A Case Study in Molecular Recognition: An Antibody Fv and a Copia-like N-terminal Domain

The target is a Retrotransposon Copia-like N-terminal domain-containing protein from Marchantia polymorpha, possibly one domain of it.

Target: MGLAKMEIERFNGKGDFALWRQRMKAILVQMKISKTIDPEAKHAESITAEDKAEMNELAYSTIGLYLGDKVLREVANEKTAIGVWAKL

The binder is an antibody Fv, with heavy chain HC and light chain LC, each numbered sequentially from its first residue.

Starting binder: VH: QVQLVQSGAEVKKPGASVKVSCKASGYTSTLDQISWVRQAPGQGIEWMGWIFLSPSITNYAQKVQGRVTMTTDRSTSTAYMDLRSLRSDDTAVYYCAREGVERDGDVVTLFSIDVWGQGTTVTVSS VL: DVVMTQSPLSLPVTLGQPASISCRSSQSLVNINGVNYLNWFQQRPGQSPRRLIYKATKLDSGVPDRFSGSGSGTDFTLKISRVEAEDVGFYYCMQDLYLTDTFGGGTKVEIK

Structure prediction before any mutation:
């Protein structure tokens, strides 16, 4: 039995941030890239630096997709998924 | 606007391998997945697995686990499906399909099949 | 794995008359938000599949409104209110709630 899909409204700075954050993390787990937002994560030794960078880029883009324009502007200087995640 | 163009038809012997390509052109997103399905003559559609174009993260159907490898070429937006140890019941039309992002107002849904490739006929016969 | 069962397997219809196709899943297709992740695809002879309906009831862009979807949980129906000659082909339901998309066995619609 596979993981179930979730739908998330884009976060615009209003509403239940904790629920949004919880659902966003669940999406990253389903995409097999949740380690990109975990500062204590350890990647398998077989994962190359290029693979890690691509996983970060995917997570960064995914998080940004679920942010409204005002929130996107507030995190615009962050260049990593973990940076955006922490600043939120 | 997105088009998926697949490689041409293949005729193979039992025991051989086949590698089908699927090039995405037009607007694409790092969030897109490419799913591979197949349709045997006169039969329904069987899902084989999906892969992200970048990074190459995969999820395979149990029935083909161990015989299939899906890969991507990040520079050309091309996905590949390699099926090994071919048998006559692997004869089918193989399709790639994009699982993309859908928006309904502020609600975002990931991974809905919305674009199909033209199909690649693979015939396995002795 | 989720098993998708369609009926009938073959559906001869008269032009201008309604047609109805049933799809049943072995597991509920309702997610935590109450959304049913059931799709309907049309495959005309010699062509790739085309999505008609998503989320059980929503019509895809460019699909004629004579097509409609209904149902919830494990039982779903695709209806064609007035069958046209161009509607000949195979119809498949597909679940995409779980990340292992599965299709029904298909229903052949043909003009009698």
């Amino acid at each position: 039995m596979g993981l179930a899909k979730m739908e998330i409204e884009r976060f615009n700075g209003k509403g239940d941030f904790a629920l949004w954050r919880q659902r966003m993390k669940a999406i990253l787990v389903q995409m097999k890239i949740s380690k990109t937002i975990d500062p204590e994560a350890k990647h398998a030794e077989s994962i190359t630096a290029e693979d890690k960078a691509e996983m970060n880029e995917l997570a960064y883009s995914t998080i940004g997709l679920y942010l409204g324009d005002k929130v996107l502007r507030e995190v615009a200087n962050e260049k990593t998924a973990i940076g955006v995640w922490a600043k939120l | 606007q997105v088009q998926l163009v697949q490689s041409g038809a293949e005729v193979k012997k039992p025991g051989a391998s086949v590698k089908v390509s699927c090039k995405a052109s037009g607007y694409t997103s790092t969030l897109d997945q490419i799913s591979w399905v197949r349709q045997a003559p006169g039969q329904g559609i069987e899902w084989m697995g999906w892969i992200f174009l970048s990074p190459s993260i995969t999820n395979y159907a149990q029935k083909v686990q161990g015989r299939v490898t899906m890969t991507t070429d990040r520079s050309t937006s091309t996905a590949y499906m390699d099926l090994r140890s071919l048998r006559s019941d692997d004869t089918a039309v193989y399709y790639c399909a994009r699982e993309g992002v859908e928006r309904d107002g502020d609600v975002v849904t990931l991974f809905s099949i919305d674009v199909w490739g033209q199909g690649t006929t693979v015939t396995v016969s002795s | 794995d989720v098993v998708m069962t369609q009926s009938p397997l073959s559906l001869p219809v008269t032009l201008g008359q309604p047609a109805s196709i049933s799809c049943r899943s072995s597991q509920s297709l309702v997610n935590i938000n109450g959304v049913n992740y059931l799709n309907w695809f049309q495959q005309r002879p010699g062509q790739s599949p085309r999505r008609l309906i998503y989320k059980a009831t929503k019509l895809d862009s460019g699909v004629p409104d004579r097509f409609s979807g209904s149902g919830s949980g494990t039982d779903f129906t695709l209806k064609i209110s007035r069958v046209e000659a161009e509607d000949v082909g195979f119809y498949y339901c597909m679940q995409d709630l779980y990340l292992t998309d599965t299709f029904g066995g298909g229903t052949k619609v043909e003009i009698k």

The structures and the changes in binding described here are all computed by a prediction model; none is measured in a laboratory.

The first round makes the swap HC Leu110Phe + LC Lys55Tyr. In the starting binder, the backbone of HC Leu110 hydrogen-bonds to target Lys5, and LC Lys55 forms a salt bridge with target Glu7. With both swaps in place, the binder plausibly binds the target worse, by prediction, and the starting binder remains the parent sequence. The model does not place either new side chain reliably. A likely factor is that tyrosine lacks the positive charge lysine offers Glu7, though the two swaps cannot be separated.

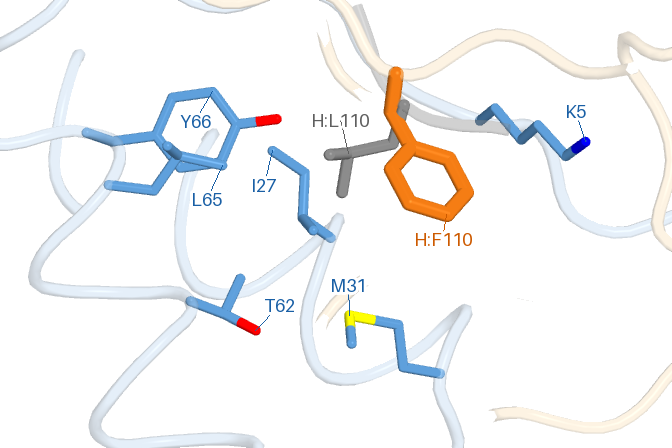
HC Leu110Phe near target residues Lys5, Ile27, Met31, Thr62, Leu65 and Tyr66, with the old side chain in gray, the new one in orange and the target's residues in blue. In every panel, a dashed line is a polar contact in that particular model; some don't hold up in repeat predictions, and the text doesn't count them.

Next comes HC Asn59Tyr + HC Val107Asn + HC Leu110Asp. HC Asn59 makes only marginal contact with target Lys32, HC Val107 rests against target Glu7, and HC Leu110 supplies its backbone hydrogen bond to Lys5. Here is what the trio does to this binder: it lowers the predicted affinity, and the parent sequence stays. No dependable contacts can be read for the new residues. Asp110 puts a charge where a greasy side chain sat, which may be part of the cost.

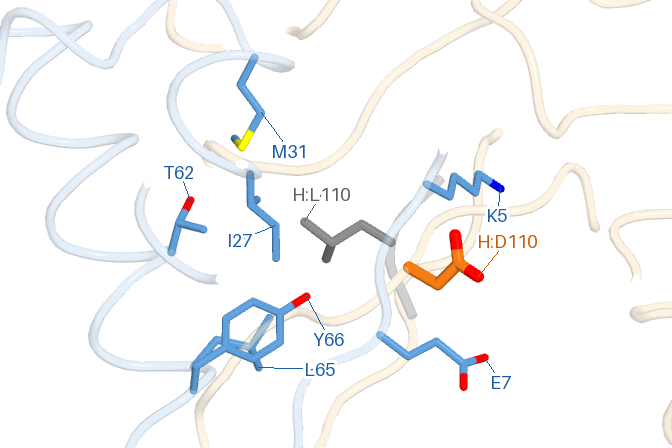
HC Leu110Asp, with the variant laid onto the earlier design's pose, near target residues Lys5, Glu7, Ile27, Met31, Thr62, Leu65 and Tyr66.

The third round trims two side chains with HC Leu31Val + HC Ile57Val. HC Leu31 packs against target Leu58, Thr62 and Leu65, and HC Ile57 lies against target Lys32. Introducing the pair into the binder raises its predicted affinity for the target, so both valines carry forward in a new parent sequence. Val31 keeps its three neighbors and adds Ser61, while Val57 stays on Lys32. Nearby, HC Thr30 gains a hydrogen bond to Ser61, and HC Asp106 now touches Glu9. The slimmer valines probably fit as well as the larger residues or better, but the round does not say which matters more.

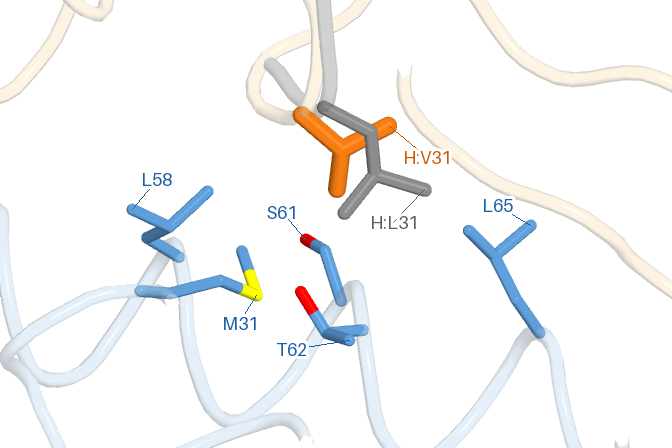
HC Leu31Val near target residues Met31, Leu58, Ser61, Thr62 and Leu65.

HC Pro55Asn + LC Leu99Ile follows. HC Pro55 packs against target Glu54, Met55 and Leu58; LC Leu99 makes light contact with Leu3 and Gln30. Predicted binding is flat against the parent sequence, which is kept. Asn55 touches the same three residues and Ile33, but only loosely, and Ile99 is as lightly engaged as leucine was, with Gly2 added. Elsewhere HC Val31 loses Ser61, HC Asp106 loses Glu9, and HC Thr109 loses a hydrogen bond to Glu7. These losses would suggest a weaker binder, so the contacts do not explain the level result.

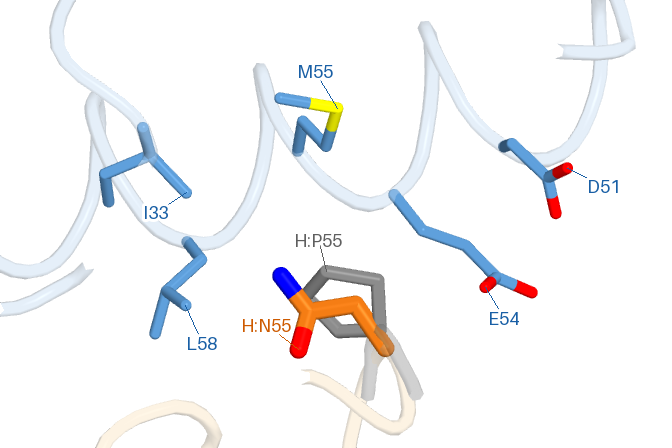
HC Pro55Asn near target residues Ile33, Asp51, Glu54, Met55 and Leu58.

The fifth round is HC Val108Trp + HC Leu110Phe + LC Leu97Gln. The backbone of HC Val108 pairs with that of target Ile8, and its side chain packs against Arg10 and Tyr66. HC Leu110 combines its backbone bond to Lys5 with packing on Tyr66. LC Leu97 packs on Ala4 and Lys5 and also pairs with Lys5 through its backbone. When the three swaps enter the parent sequence, binding is predicted to weaken greatly, and none is kept. The new contacts are too uncertain to describe. Tryptophan is far bulkier than valine, so crowding at position 108 is a reasonable suspicion, not an isolated cause.

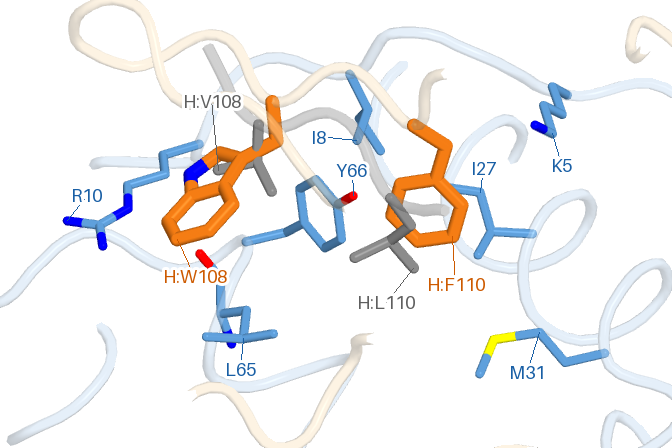
HC Val108Trp and HC Leu110Phe near target residues Lys5, Ile8, Arg10, Ile27, Met31, Leu65 and Tyr66.

HC Val31Tyr + HC Thr109Ile + LC Leu97Trp is next. HC Val31 packs on target Leu58, Ser61, Thr62 and Leu65; the HC Thr109 side chain hydrogen-bonds to Glu7; LC Leu97 has the contacts just described. With these in place, the binder plausibly binds the target the same, by prediction, and the parent sequence stands. Tyr31 gives up Leu58 but hydrogen-bonds to the backbone of Ser61. Ile109 packs on Lys5 and Glu7 instead of hydrogen-bonding, and Trp97 keeps Ala4 and the backbone pairing. LC Leu99 gains a backbone pairing with Leu3, while HC Thr30, HC Asp106 and LC Asn33 lose contacts with Ser61, Glu9 and Glu7. Gains and losses may simply offset each other.

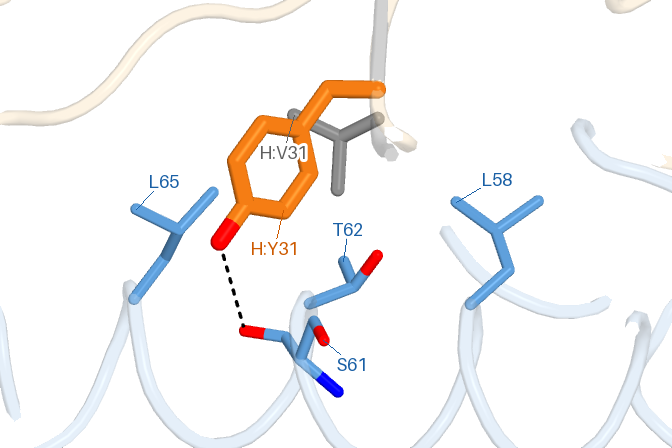
HC Val31Tyr near target residues Leu58, Ser61, Thr62 and Leu65.

The seventh round stays on the light chain: LC Asn33Asp + LC Leu97Phe + LC Tyr98Phe. The LC Asn33 side chain hydrogen-bonds to the backbone of target Glu7, LC Leu97 sits on Ala4 and Lys5, and LC Tyr98 lightly touches Leu3 and Ala4. Here is what the set does: it keeps predicted affinity about unchanged, and the parent sequence remains. Asp33 keeps the hydrogen bond and reaches Met6, but its negative charge lies near that of Glu7, which may cancel some benefit. Phe97 still packs on Ala4, and Phe98 lightly touches Met1 and Leu3. LC Tyr37 and LC Lys55 gain contacts around Met6 and Glu7, while HC Asp106 loses Glu9 and HC Thr109 loses its bond to Glu7.

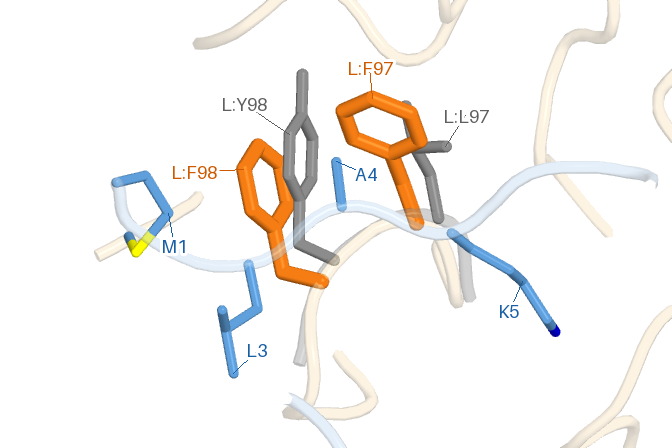
LC Leu97Phe and LC Tyr98Phe near target residues Met1, Leu3, Ala4 and Lys5.

Now HC Asp106Lys + HC Thr109Ile + HC Leu110Ile. HC Asp106 forms a salt bridge with target Arg10, pairs with its backbone, and rests against Glu9 despite their like charges. HC Thr109 hydrogen-bonds to Glu7, and HC Leu110 contacts Lys5 and Tyr66. Introducing the three swaps lowers the binder's predicted affinity for the target, and the parent sequence is unchanged. The new residues are not confidently placed. Lys106 sets a positive charge beside Arg10 in place of a negative one, a plausible contributor.

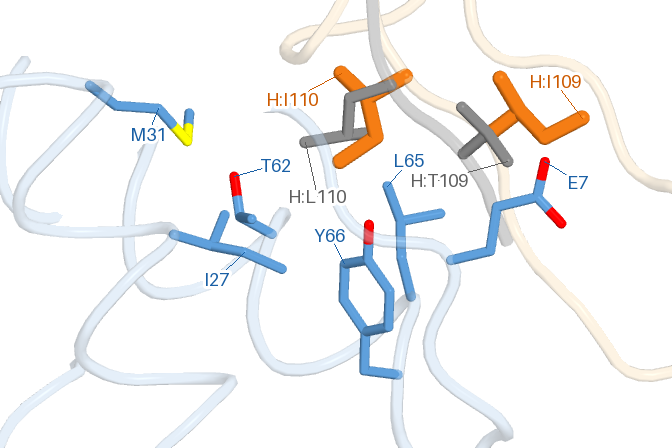
HC Leu110Ile and HC Thr109Ile near target residues Glu7, Ile27, Met31, Thr62, Leu65 and Tyr66.

LC Tyr37Val + LC Asp96Leu + LC Leu97Val changes three neighbors of target Lys5. LC Tyr37 packs on it, LC Asp96 bonds to it through both its backbone and a salt bridge, and LC Leu97 covers it along with Ala4. Predicted binding is down against the parent sequence, which is retained. The modelled positions of the new side chains are unreliable. Leu96 cannot replace the charge that aspartate offers Lys5, which probably hurts, though the other swaps may share the blame.

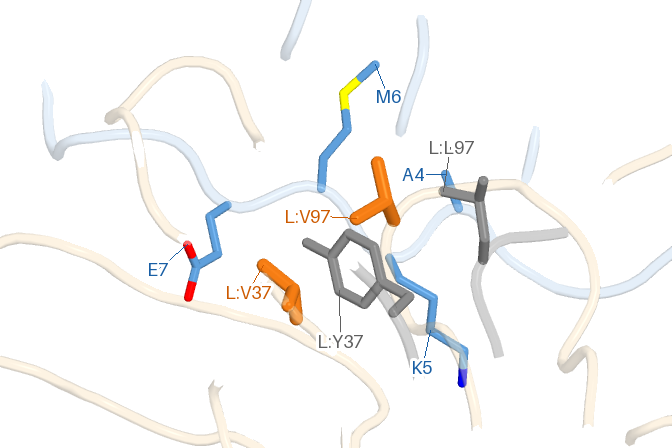
LC Leu97Val and LC Tyr37Val near target residues Ala4, Lys5, Met6 and Glu7.

In the tenth round, HC Ser54Trp + HC Pro55Asn + LC Asn31Leu go in together. The HC Ser54 side chain hydrogen-bonds to target Glu54, HC Pro55 packs on Glu54, Met55 and Leu58, and the LC Asn31 side chain hydrogen-bonds to the backbone of Lys5. When these are introduced, binding to the target is predicted to be much weakened, and the parent sequence holds. No trustworthy new contacts emerge. Leucine's side chain cannot hydrogen-bond as asparagine's does, which may account for part of the fall.

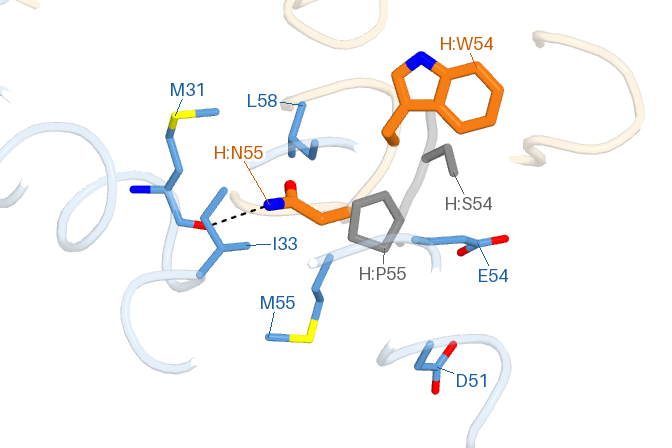
HC Pro55Asn and HC Ser54Trp near target residues Met31, Ile33, Asp51, Glu54, Met55 and Leu58.

HC Val31Ala + LC Lys55Leu returns to two familiar positions. HC Val31 packs on target Leu58, Ser61, Thr62 and Leu65, and LC Lys55 holds its salt bridge with Glu7. With both swaps in place, the binder plausibly binds the target far worse, by prediction, and neither is adopted. The model offers no firm placement for Ala31 or Leu55. Alanine has less surface to pack and leucine has no charge for Glu7, so either loss could contribute.

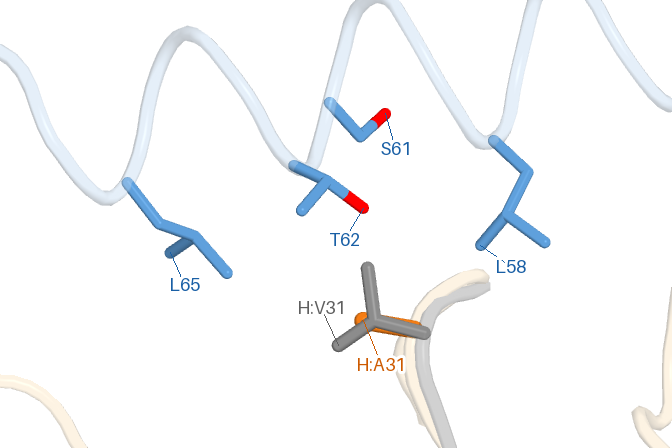
HC Val31Ala near target residues Leu58, Ser61, Thr62 and Leu65.

HC Pro55Ala + LC Asn33Glu + LC Tyr98Phe comes next. HC Pro55 packs on target Glu54, Met55 and Leu58, LC Asn33 hydrogen-bonds to the backbone of Glu7, and LC Tyr98 lightly touches Leu3 and Ala4. Here is what the trio does to this binder: it raises predicted affinity by a large margin, and all three swaps pass into a new parent sequence. Glu33 keeps the Glu7 bond, packs on Met6, Glu7 and Arg23, and forms a salt bridge with Arg23. Phe98 packs on Ala4, while Ala55 retains only Glu54. HC Thr30 trades its hydrogen bond to Ser61 for packing on Ser61 and Leu58, and HC Val57 reaches Met55. The new opposite-charge pairing with Arg23 is a likely contributor, though no variant isolates it.

The next swap is HC Arg103Trp + LC Tyr37Asp. HC Arg103 sits close to target Arg10, like charge facing like, while LC Tyr37 packs on Lys5 and hydrogen-bonds to the Glu7 side chain. Introducing the pair lowers the binder's predicted affinity for the target, and the parent sequence is kept. Trp103 does pack on Arg10 and Leu65, but Asp37 only grazes Lys5. HC Thr109 and LC Asp96 gain packing on Glu7 and Lys5, whereas HC Val108, HC Leu110 and LC Glu33 lose hydrogen bonds to Tyr66, Lys5 and Glu7. Aspartate lacks tyrosine's ring and adds negative charge near Glu7, which may outweigh the gain at 103.

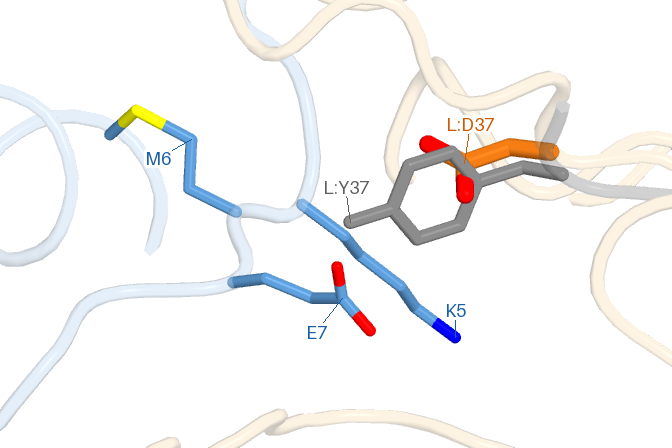
LC Tyr37Asp near target residues Lys5, Met6 and Glu7.

HC Val107Lys + LC Asp101Tyr follows. HC Val107 packs on target Glu7, and LC Asp101 has no lasting contact with the target. Predicted binding is up against the parent sequence, and both swaps are carried forward. Lys107 now lies along Glu7 and Glu9, and Tyr101 lightly touches Lys5. HC Thr109 gains packing on Lys5, and LC Tyr37 gains Met6 and a hydrogen bond to the backbone of Glu7. HC Leu110 loses its bond to Lys5, and LC Glu33 loses Arg23. A positive side chain near two glutamates is favorable in principle, though no salt bridge is modelled there and Tyr101 may also contribute.

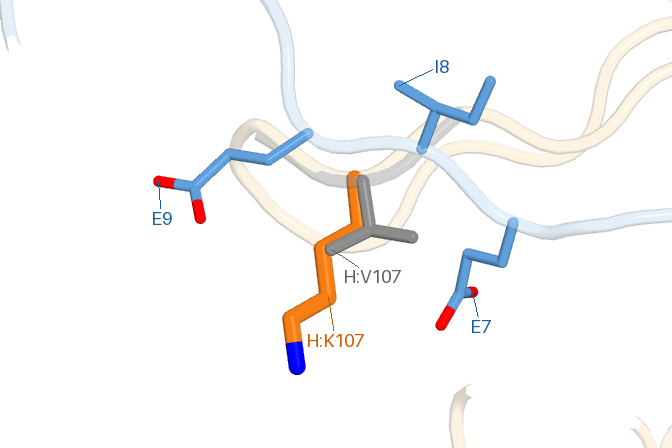
HC Val107Lys near target residues Glu7, Ile8 and Glu9.

The round after that is HC Glu102Asp + LC Thr57Ser + LC Leu99Glu. HC Glu102 and LC Thr57 have no steady target contact, and LC Leu99 packs on target Gln30. When the three are introduced, predicted binding is left essentially unchanged, and so is the parent sequence. Asp102 and Ser57 remain out of contact. Glu99 gives up Gln30 but pairs with Gly2 through its backbone, and LC Asp96 swaps its backbone bond to Lys5 for packing on it. These exchanges may balance.

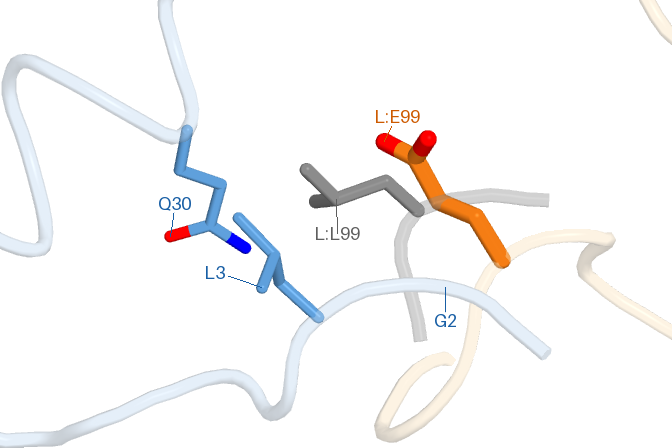
LC Leu99Glu near target residues Gly2, Leu3 and Gln30.

HC Ala55Asn + LC Lys55His + LC Leu99Tyr touches three known positions. HC Ala55 packs on target Glu54, LC Lys55 has its salt bridge with Glu7, and LC Leu99 packs on Gln30. With these in place, the binder plausibly binds the target far worse, by prediction, and the parent sequence stays. Tyr99 covers more of the target, reaching Leu3, Lys5 and Gln30, and Asn55 still meets Glu54, but His55 only brushes Glu7. LC Glu33 regains its Arg23 salt bridge; HC Thr30 gains a hydrogen bond to Ser61 but loses its packing there and on Leu58, and HC Val57 loses Met55. Histidine is usually mostly uncharged near neutral pH, so the missing salt bridge is a likely factor.

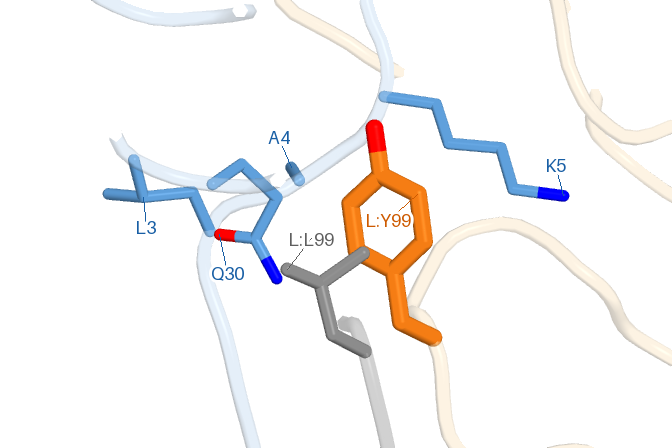
LC Leu99Tyr near target residues Leu3, Ala4, Lys5 and Gln30.

HC Thr30Ile + LC Tyr37Phe is the following swap. HC Thr30 packs on target Leu58 and Ser61; LC Tyr37 packs on Lys5 and Met6 and hydrogen-bonds to the backbone of Glu7. Here is what the pair does: it keeps predicted affinity about unchanged, and the parent sequence remains. Ile30 adds Glu57 to its neighbors, and LC Glu33 regains Arg23. Phe37 still packs on Lys5 and Met6 but, without a hydroxyl, loses the hydrogen bond, which may offset the gains.

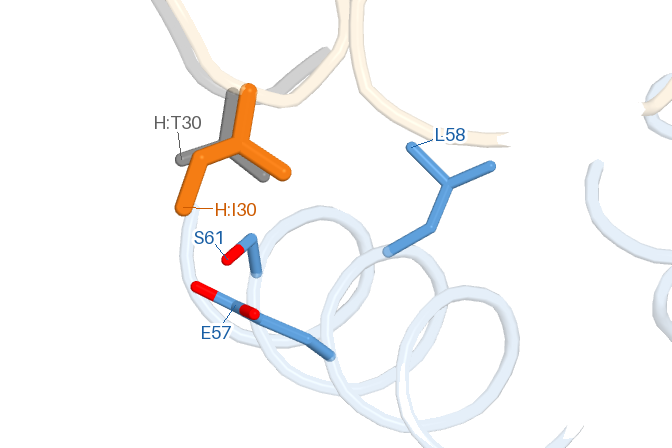
HC Thr30Ile near target residues Glu57, Leu58 and Ser61.

HC Thr30Ile appears again in HC Thr30Ile + HC Ser112Leu + LC Thr100Pro. HC Thr30 packs on target Leu58 and Ser61, HC Ser112 makes slight contact with Lys5, and LC Thr100 has no steady contact. Introducing the three swaps raises the binder's predicted affinity for the target, and all three are carried forward. Ile30 again packs on Glu57, Leu58 and Ser61, Leu112 packs on Lys5, and Pro100 stays out of contact. LC Asp96 and LC Leu97 gain packing on Lys5 and Leu3, while HC Thr109, LC Glu33 and LC Tyr37 lose some, and HC Glu102 comes near the like-charged Glu7. The larger, greasier residues at 30 and 112 probably help by adding packing surface, but their shares cannot be separated.

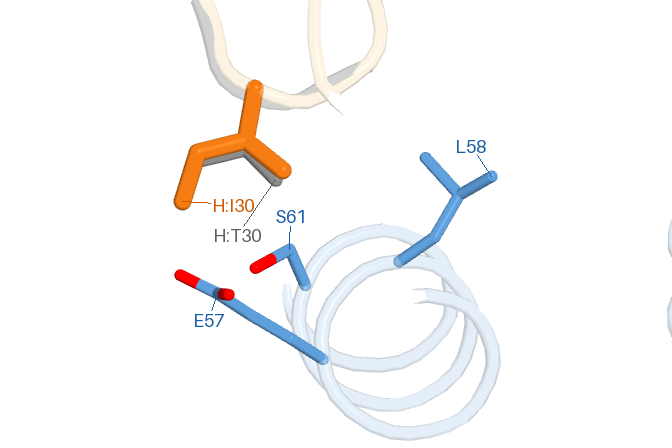
HC Thr30Ile, here alongside HC Ser112Leu and LC Thr100Pro, near target residues Glu57, Leu58 and Ser61.

This last parent sequence is the overall best, predicted to bind far better than the starting binder. It carries HC Thr30Ile, Leu31Val, Pro55Ala, Ile57Val, Val107Lys and Ser112Leu, with LC Asn33Glu, Tyr98Phe, Thr100Pro and Asp101Tyr.

Final binder: VH: QVQLVQSGAEVKKPGASVKVSCKASGYTSIVDQISWVRQAPGQGIEWMGWIFLSASVTNYAQKVQGRVTMTTDRSTSTAYMDLRSLRSDDTAVYYCAREGVERDGDKVTLFLIDVWGQGTTVTVSS VL: DVVMTQSPLSLPVTLGQPASISCRSSQSLVNIEGVNYLNWFQQRPGQSPRRLIYKATKLDSGVPDRFSGSGSGTDFTLKISRVEAEDVGFYYCMQDLFLPYTFGGGTKVEIK

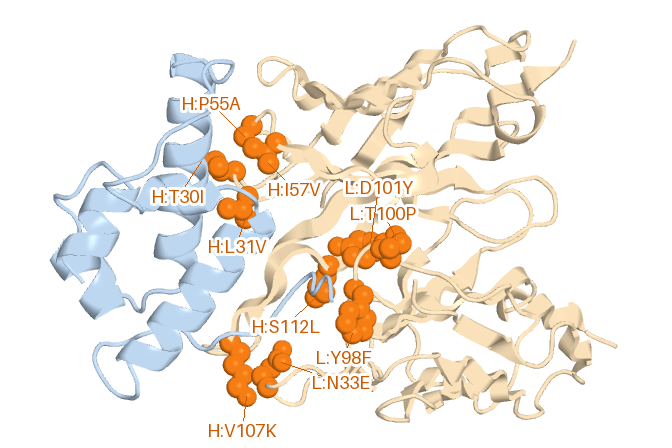
The whole final complex, with the target in pale blue, the binder in pale orange, and the side chains that differ from the starting binder as orange spheres.

Taken together, the predictions favor a binder that meets two surfaces of this target. On the helical face around Leu58, Ser61, Thr62 and Leu65, they favor medium-sized greasy side chains at HC 30 and 31. Valine suits 31, tyrosine appears tolerated, and alanine appears only in a round that falls sharply.

Along the target's charged N-terminal stretch, they favor matched charge. LC Lys55 faces Glu7, and tyrosine, leucine and histidine there all appear in losing rounds, though never alone. LC Asp96 faces Lys5 and HC Asp106 faces Arg10; the one replacement tried at each also comes in a losing round. Glutamate at LC 33 and lysine at HC 107 arrive with gains, although the Arg23 salt bridge of Glu33 is absent from the final model. At LC 37 an aromatic ring seems to matter: phenylalanine holds level in its round, while valine and aspartate accompany losses.

The predictions also favor leaving HC Val108 and HC Leu110 alone, since every round that changes either one falls. LC 97 accepts large aromatic residues in level rounds, but glutamine and valine there come with losses. What to avoid, then, is lost or reversed charge opposite Glu7, Lys5 and Arg10, and replacements at the HC 108 to 110 contacts with Tyr66 and Lys5. Because nearly all these swaps were made in combination, each lesson is a lead to test singly, not a settled rule.